Biochemist: How does a small helical binder grip a site where greasy side chains lie among charged groups and exposed backbone? The target is a DUF1893 domain-containing protein from Eubacteriales.

Its sequence is: MNNDIVTASQYLKDKGYTCVFCREDTMYSSTERGVKPLLDFIENGPNLRGFSAADKIVGKAAALLYVLLGVKEVYAPVMSETALYTLAHNGILPLCDCSVKSIRNRSGTGACPMEETVVDIDEPRQAVIAIQNKLNILKERRDEP

The starting minibinder, of 63 residues, is: QSEEERMEKIFKKYPMLKKAFEILIKMGKESGGYSPERKERLANSFESFGVPKEKILNILNKL

Structure prediction before any mutation:
């Protein structure tokens, strides 16, 4: 079926998922925010090589993680230009409704911490290490009394 | 009827696919092309939307 990306996109829109992966009759999904579900799939998830992916929003950090997951294509309503370039450079078809120069919050004050973390990283495994370290730092600050 | 006309018809139907194609061409020119494995994967993805596989491969091979 050539409609895996259509299926993934529909589930993304209909069910409150933050990311959806489809290949033929197989689907995986997550409702967790940010890049954490992608890291979880990389470390402990099923093999997603060749899957079609849909995501709520894709910046460079997520794009580098999708490269490691080995998906064949990624759709999101919004992608950053650096995400489009990252996916395309790695042979992954980047599909979006709207592209933006940077992923911004509603106030427009800047990029999210993950985007800053990977700004100068193009190698996906280096990105995983940097992202994991950043998340651990942010979690330790929140969790420590 | 031609592969070019079919590709143009599909790009009109799927503007996001046209945007993706333009990005892929730009990046390929800047990086000196794509590996054979990456070209095959990309061509298969375009074929799943109805774009002739050989048309995409020919374009990617000329980067």
């Amino acid at each position: 079926m050539n409609n895996d990306i259509v299926t993934a996109s529909q589930y993304l829109k209909d069910k409150g998922y933050t990311c959806v992966f489809c290949r033929e009759d197989t689907m995986y999904s997550s409702t967790e925010r940010g890049v954490k579900p992608l890291l979880d799939f990389i470390e402990n998830g099923p093999n997603l090589r060749g899957f079609s992916a849909a995501d709520k929003i894709v910046g460079k950090a997520a794009a580098l993680l999708y490269v490691l997951l080995g998906v064949k294509e990624v759709y999101a309503p919004v992608m950053s230009e650096t995400a489009l370039y990252t996916l395309a450079h790695n042979g992954i078809l980047p599909l979006c409704d709207c592209s933006v120069k940077s992923i911004r919050n509603r106030s427009g004050t800047g990029a999210c911490p993950m985007e800053e973390t990977v700004v100068d990283i193009d190698e996906p495994r280096q990105a995983v290490i940097a992202i994991q370290n950043k998340l651990n730092i942010l979690k330790e600050r929140r969790d420590e009394p | 009827q031609s592969e070019e006309e079919r590709m143009e018809k599909i790009f009109k139907k799927y503007p996001m696919l046209k945007k993706a194609f333009e990005i892929l061409i730009k990046m390929g020119k800047e990086s000196g092309g794509y590996s054979p494995e990456r070209k095959e994967r990309l061509a298969n993805s375009f074929e799943s939307f109805g774009v002739p596989k050989e048309k995409i491969l020919n374009i990617l091979n000329k980067l």

Structural biologist: It has to cover the nonpolar surface without stranding polar groups. Every structure and binding effect here is computed rather than measured. Binder helices 2 and 3 face a target helix, loop and strand running from L84 to L95. Each variant is made from the best design so far, the baseline, and compared with it.

Biochemist: What is the expected outcome of F46→V/F49→W?

Structural biologist: Likely impaired binding. In helix 3, V46 still meets target L93, while W49 keeps target L95 and adds N2, I5 and a hydrogen bond to E73. But binder L17, Y34 and R38 lose contacts, so the larger ring may gain locally at the expense of the overall fit.

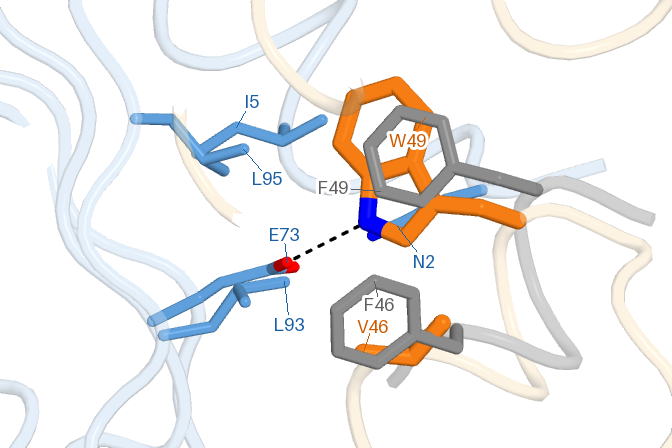
F46→V/F49→W near target E73, L93 and L95, with old side chains gray, new ones orange and target residues blue. Only one of the repeated predictions is pictured each time, with dashes for its possible hydrogen bonds; a bond that most other predictions lack is treated as absent in the text.

Biochemist: Does L24→Y/L42→F bring stronger binding?

Structural biologist: No, predicted binding weakens. In helix 2, Y24 extends beyond target A88 to L93 and P94 and hydrogen-bonds to the I92 backbone. In helix 3, F42 only grazes target G91, where leucine sits snugly. Two added rings may crowd this surface.

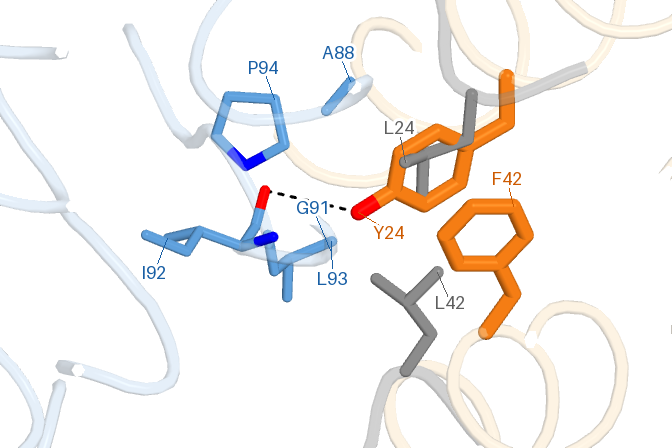
L24→Y/L42→F with target A88, G91, I92, L93 and P94.

Biochemist: Is I10→V/S45→N predicted to improve on the baseline?

Structural biologist: Yes, an improvement, and both substitutions carry forward. N45 in helix 3 keeps serine's contact with target L93, and its longer amide reaches the K72 backbone. That hydrogen bond is a plausible cause, although position 10 in helix 1, without steady target contact, changes too.

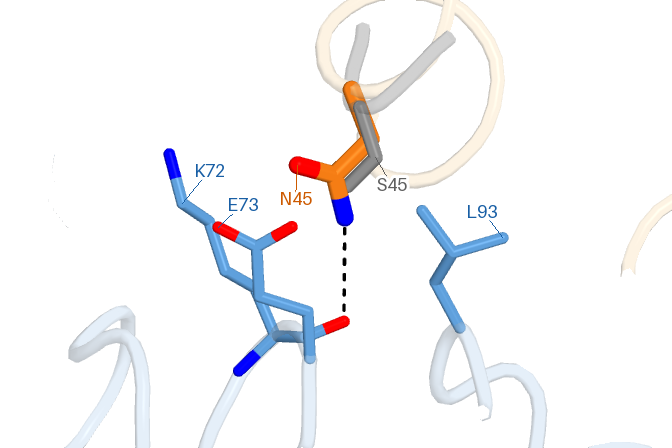
S45→N with target K72, E73 and L93.

Biochemist: I only want variants that improve binding. Does M27→Y/R38→L qualify?

Structural biologist: It doesn't; modelled binding falls sharply. Y27 in helix 2 keeps target Y85 and H89 but loses A88. In helix 3, leucine cannot replace arginine's hydrogen bond to the target N90 backbone, and it drops G91. Binder Y34 also loses its backbone bond to target A88.

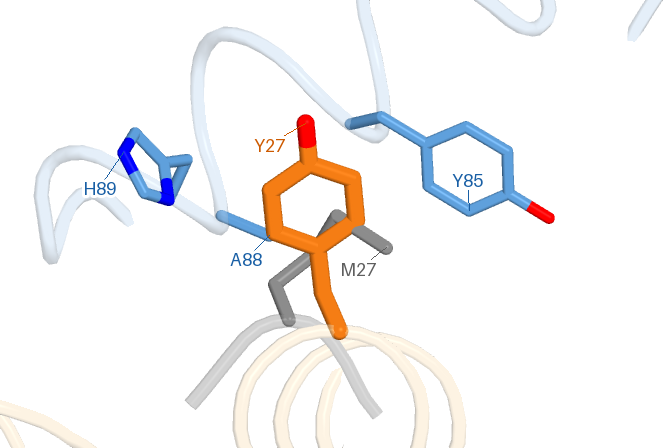
M27→Y with target Y85, A88 and H89.

Biochemist: Evaluate E3→A/R38→D: better, worse or equivalent?

Structural biologist: A better binder by prediction, and the new baseline. D38 still lies against target N90 and G91, but hydrogen-bonds to the backbone of G91 instead of N90. Binder K19 gains a backbone bond to target D97. A short acceptor may suit this turn, though A3, off the interface in helix 1, could contribute.

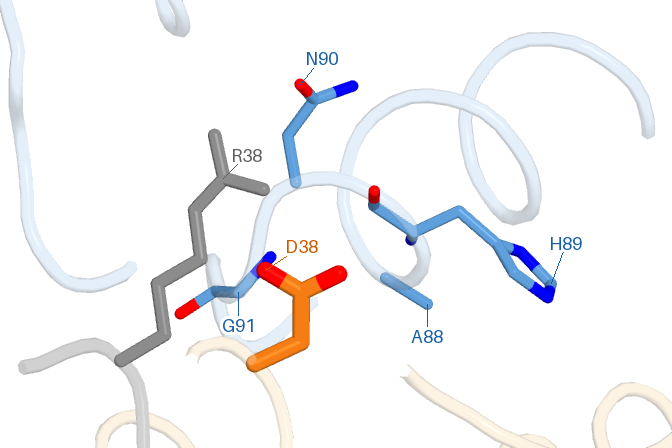
R38→D with target H89, N90 and G91.

Biochemist: What's the verdict on M27→R/R41→E?

Structural biologist: Unfavourable, with much weaker predicted binding. R27 hydrogen-bonds to target H89 but gives up methionine's contact with L84. In helix 3, R41 donates hydrogen bonds to the target backbone at V71 and N90. Glutamate cannot do that, and merely brushes target G91.

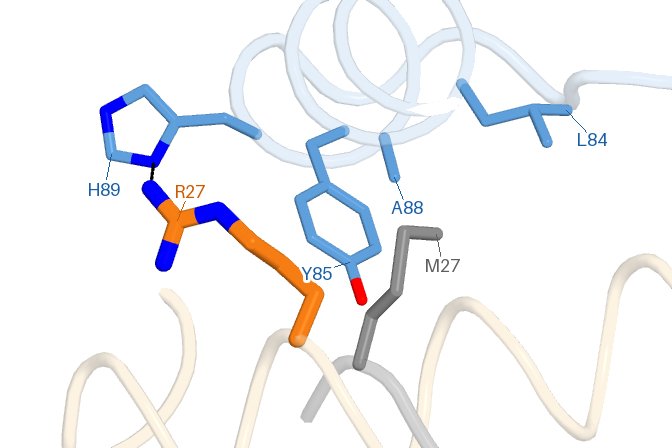
M27→R with target L84, Y85 and H89.

Biochemist: What should we expect from Y14→N/M16→L/D38→E/N45→Q?

Structural biologist: Likely weaker binding than the baseline's. Loop residue 14 still touches target M1, and L16 in helix 2 trades target L95 for M1. E38 and Q45, each a carbon longer, stay in contact but lose their backbone bonds to target G91 and K72, which may be the cost.

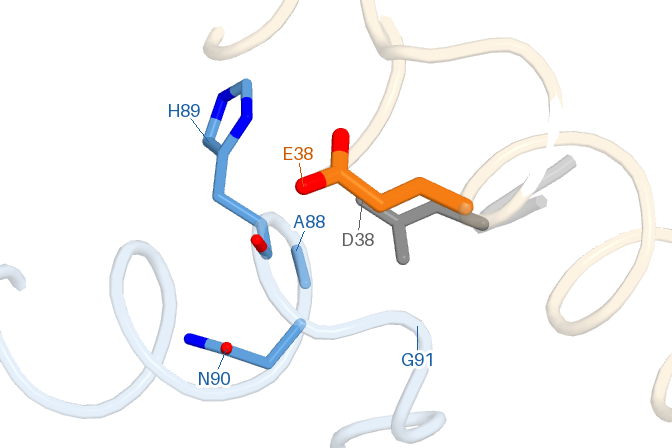
D38→E with target H89, N90 and G91.

Biochemist: Does M27→W/Y34→H strengthen binding?

Structural biologist: No, computed binding weakens greatly. W27, like arginine, bonds to target H89 and leaves L84. Loop residue H34 bonds to the target A88 backbone but lacks tyrosine's packing against A88 and H89. The new hydrogen bonds apparently fail to compensate, and binder K19 and S31 lose theirs.

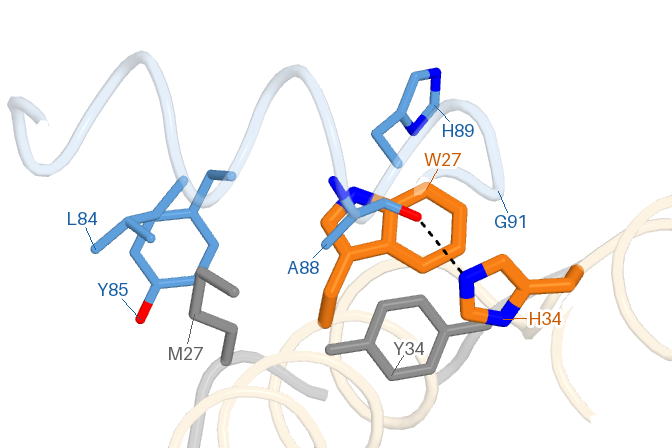
M27→W/Y34→H with target L84, Y85, A88 and H89.

Biochemist: Is L17→Q/Y34→F/R41→Y/G50→T an improvement?

Structural biologist: No, a large predicted step backward. In the baseline, L17 in helix 2 skims target L93 and L95, Y34 covers A88 and H89, R41 bonds to target backbone, and loop residue G50 has no steady contact. The variant cannot be placed reliably, so no new contacts explain the result.

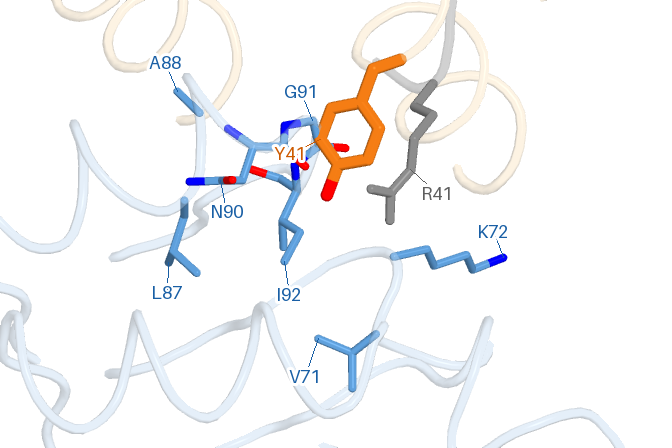
R41→Y, laid onto the earlier design's pose, with target V71, N90 and G91.

Biochemist: Does I23→L/L42→N make the cut?

Structural biologist: It doesn't; expected binding drops steeply. L23 in helix 2 spreads from target L84 to Y85 and A88, but N42 loses leucine's hold on target G91 and L93, and the binder shifts position. A polar amide is probably a poor substitute in that nonpolar contact.

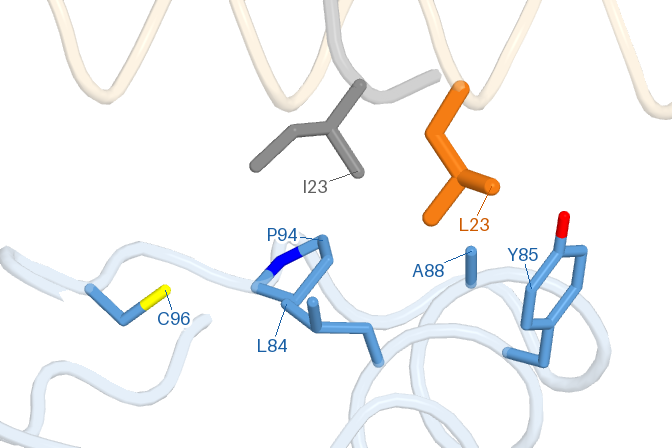
I23→L with target L84, Y85 and A88.

Biochemist: Is D38→Y/G50→Y better, worse or equivalent?

Structural biologist: A far worse binder, as modelled. Y38 touches only target N90, losing aspartate's packing and hydrogen bond at G91, while binder S31 lets go of target H89. Y50 makes no lasting target contact, though replacing a loop glycine could strain the binder.

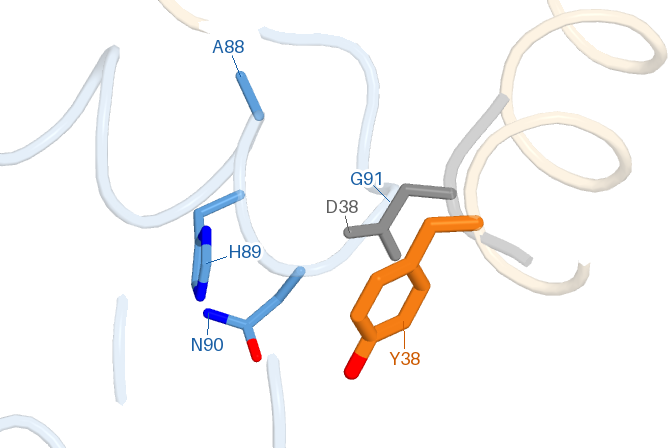
D38→Y with target H89, N90 and G91.

Biochemist: And the verdict on M16→L/M27→I/D38→E/N61→S?

Structural biologist: Favourable: predicted binding improves, and this becomes the baseline. I27 adds target A88 to L84 and Y85, and E38 exchanges the target G91 backbone bond for one to H89. L16 keeps target Y75 but loses L95; position 61 in helix 4 stays off the interface. L16 and E38 also appear in an earlier losing variant, so isoleucine's compact fit is a tempting explanation, but it isn't isolated.

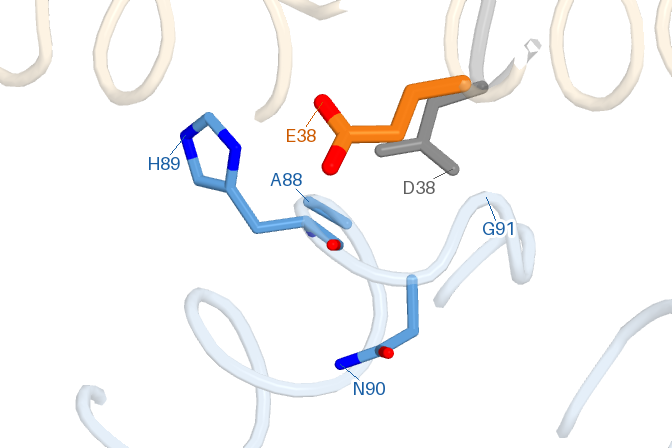
D38→E with target A88, H89 and G91.

Biochemist: How is Y34→L/N45→E expected to compare?

Structural biologist: Binding is likely impaired. L34 hardly reaches target H89, whereas tyrosine covers both it and A88. E45 retains target L93 but loses the K72 backbone bond and brings negative charge near target E73, probably causing repulsion.

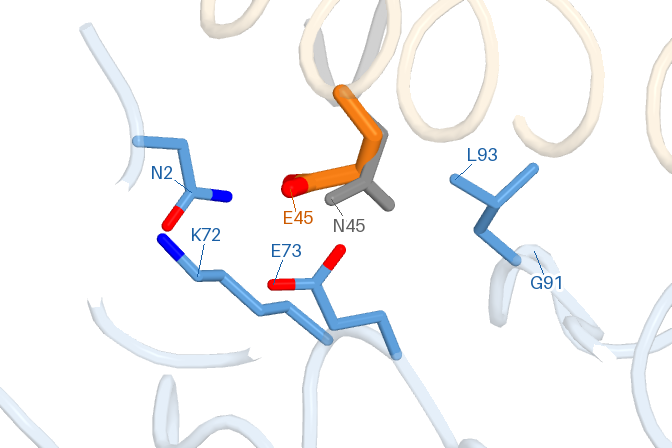
N45→E with target K72, E73 and L93.

Biochemist: Does K19→E/S48→I give tighter binding?

Structural biologist: No, predicted binding is far weaker, with no dependable placement to explain it. In the baseline, K19 in helix 2 bonds to the target D97 backbone, and S48 in helix 3 just brushes target M1 and N2. Glutamate cannot take over lysine's donor role, which might matter.

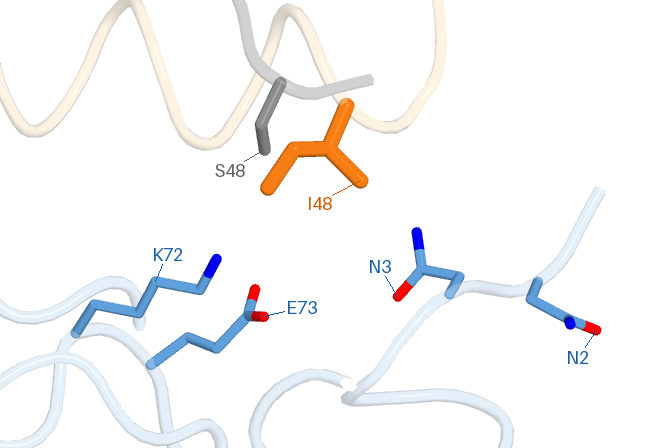
S48→I with target N2, N3, K72 and E73.

Biochemist: Would L16→I/I23→T improve on the baseline?

Structural biologist: No, the predictions are roughly equal, so the baseline stays. I16 adds target L95 and C96 to Y75, and the smaller T23 still meets target L84. Binder R41 loses its bond to target V71, perhaps offsetting the added packing.

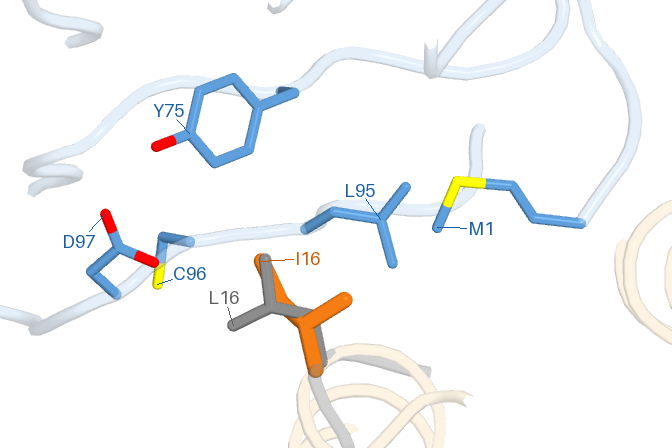
L16→I with target Y75, L95 and C96.

Biochemist: Does K19→M/E38→Y earn a place?

Structural biologist: It doesn't; computed binding goes down sharply. M19 rests on target C96 instead of bonding to the D97 backbone. Y38 lies along target H89, N90 and G91 without glutamate's bond to H89. Packing seems a poor exchange for these polar links.

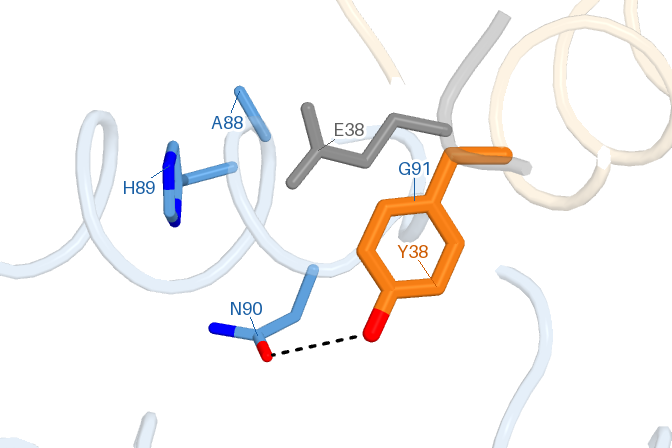
E38→Y with target H89, N90 and G91.

Biochemist: How does Y14→N/L16→K rate: better, worse or equivalent?

Structural biologist: Equivalent in predicted binding, and it isn't kept. N14 loses target M1, while K16 keeps target Y75 and forms a salt bridge with D97. Lysine's hydrocarbon stem may stand in for leucine, but the charge pair brings no net gain in this combination.

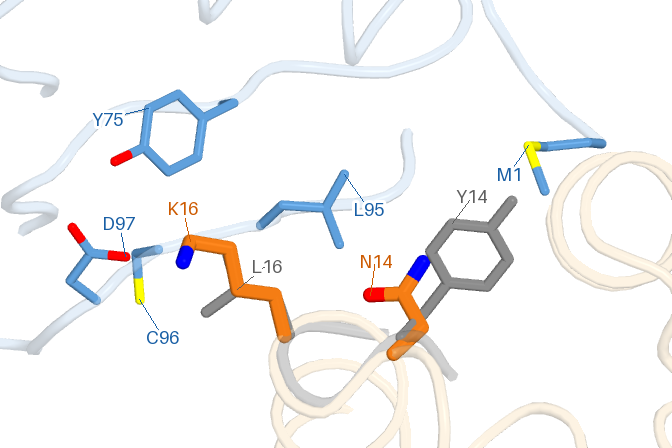
Y14→N/L16→K with target M1, Y75 and D97.

Biochemist: What's the verdict on A20→K/Y34→F?

Structural biologist: Strongly unfavourable for modelled binding. A20 in helix 2 only skims target L93 to L95; lysine presses against them and forms a salt bridge with E73. F34 preserves tyrosine's packing. Yet binder L16, K19 and I23 lose target Y75, D97 and L84 respectively, suggesting that the long side chain displaces helix 2.

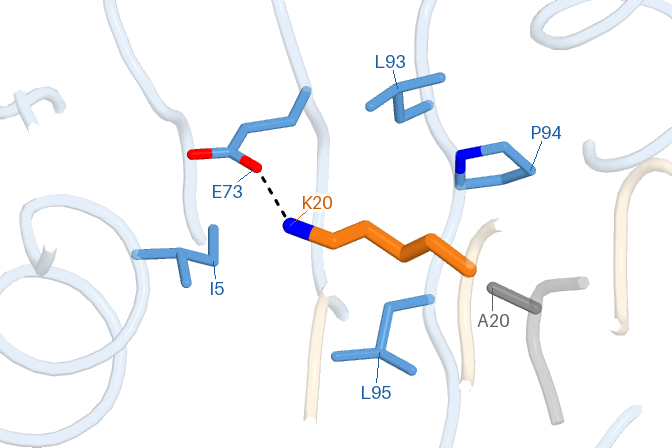
A20→K with target E73, L93, P94 and L95.

Biochemist: Which design is best overall?

Structural biologist: The one carrying E3→A/I10→V/M16→L/M27→I/R38→E/S45→N/N61→S. It is predicted to bind far better than the start, with a confidently modelled interface.

Its sequence is: QSAEERMEKVFKKYPLLKKAFEILIKIGKESGGYSPEEKERLANNFESFGVPKEKILNILSKL

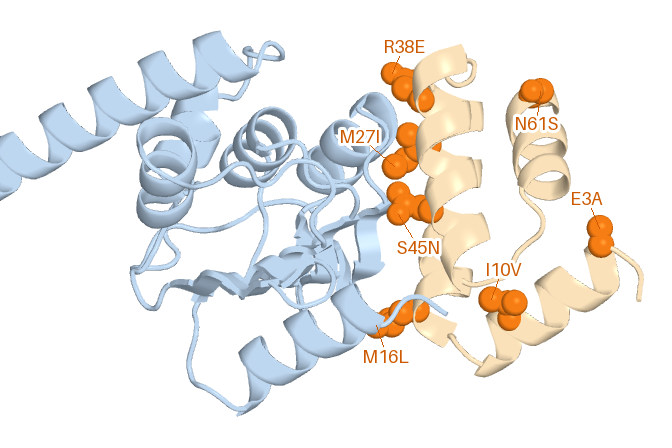
The final complex, with the target pale blue, the binder pale orange and side chains that differ from the start as orange spheres.

Biochemist: So what does this target want from a binder?

Structural biologist: The predictions favor nonpolar packing bordered by hydrogen bonds, many to target backbone. Aliphatic I23, L24 and I27 cover target L84, Y85 and A88. Binder Y34 lays its ring against target A88 and H89, and binder L42, F46 and F49 meet target G91, L93 and I5. Binder K19, R41 and N45 supply the backbone bonds, while S31 and E38 engage target H89. Position 38 does best as an acid, and positions 14 and 16 seem tolerant.

They disfavor aromatics or arginine at binder position 27, leucine or tyrosine at 38, acids at 19, 41 or 45, a long side chain at 20, and replacing Y34 or L42. Every variant combines substitutions, so each of these preferences remains an inference.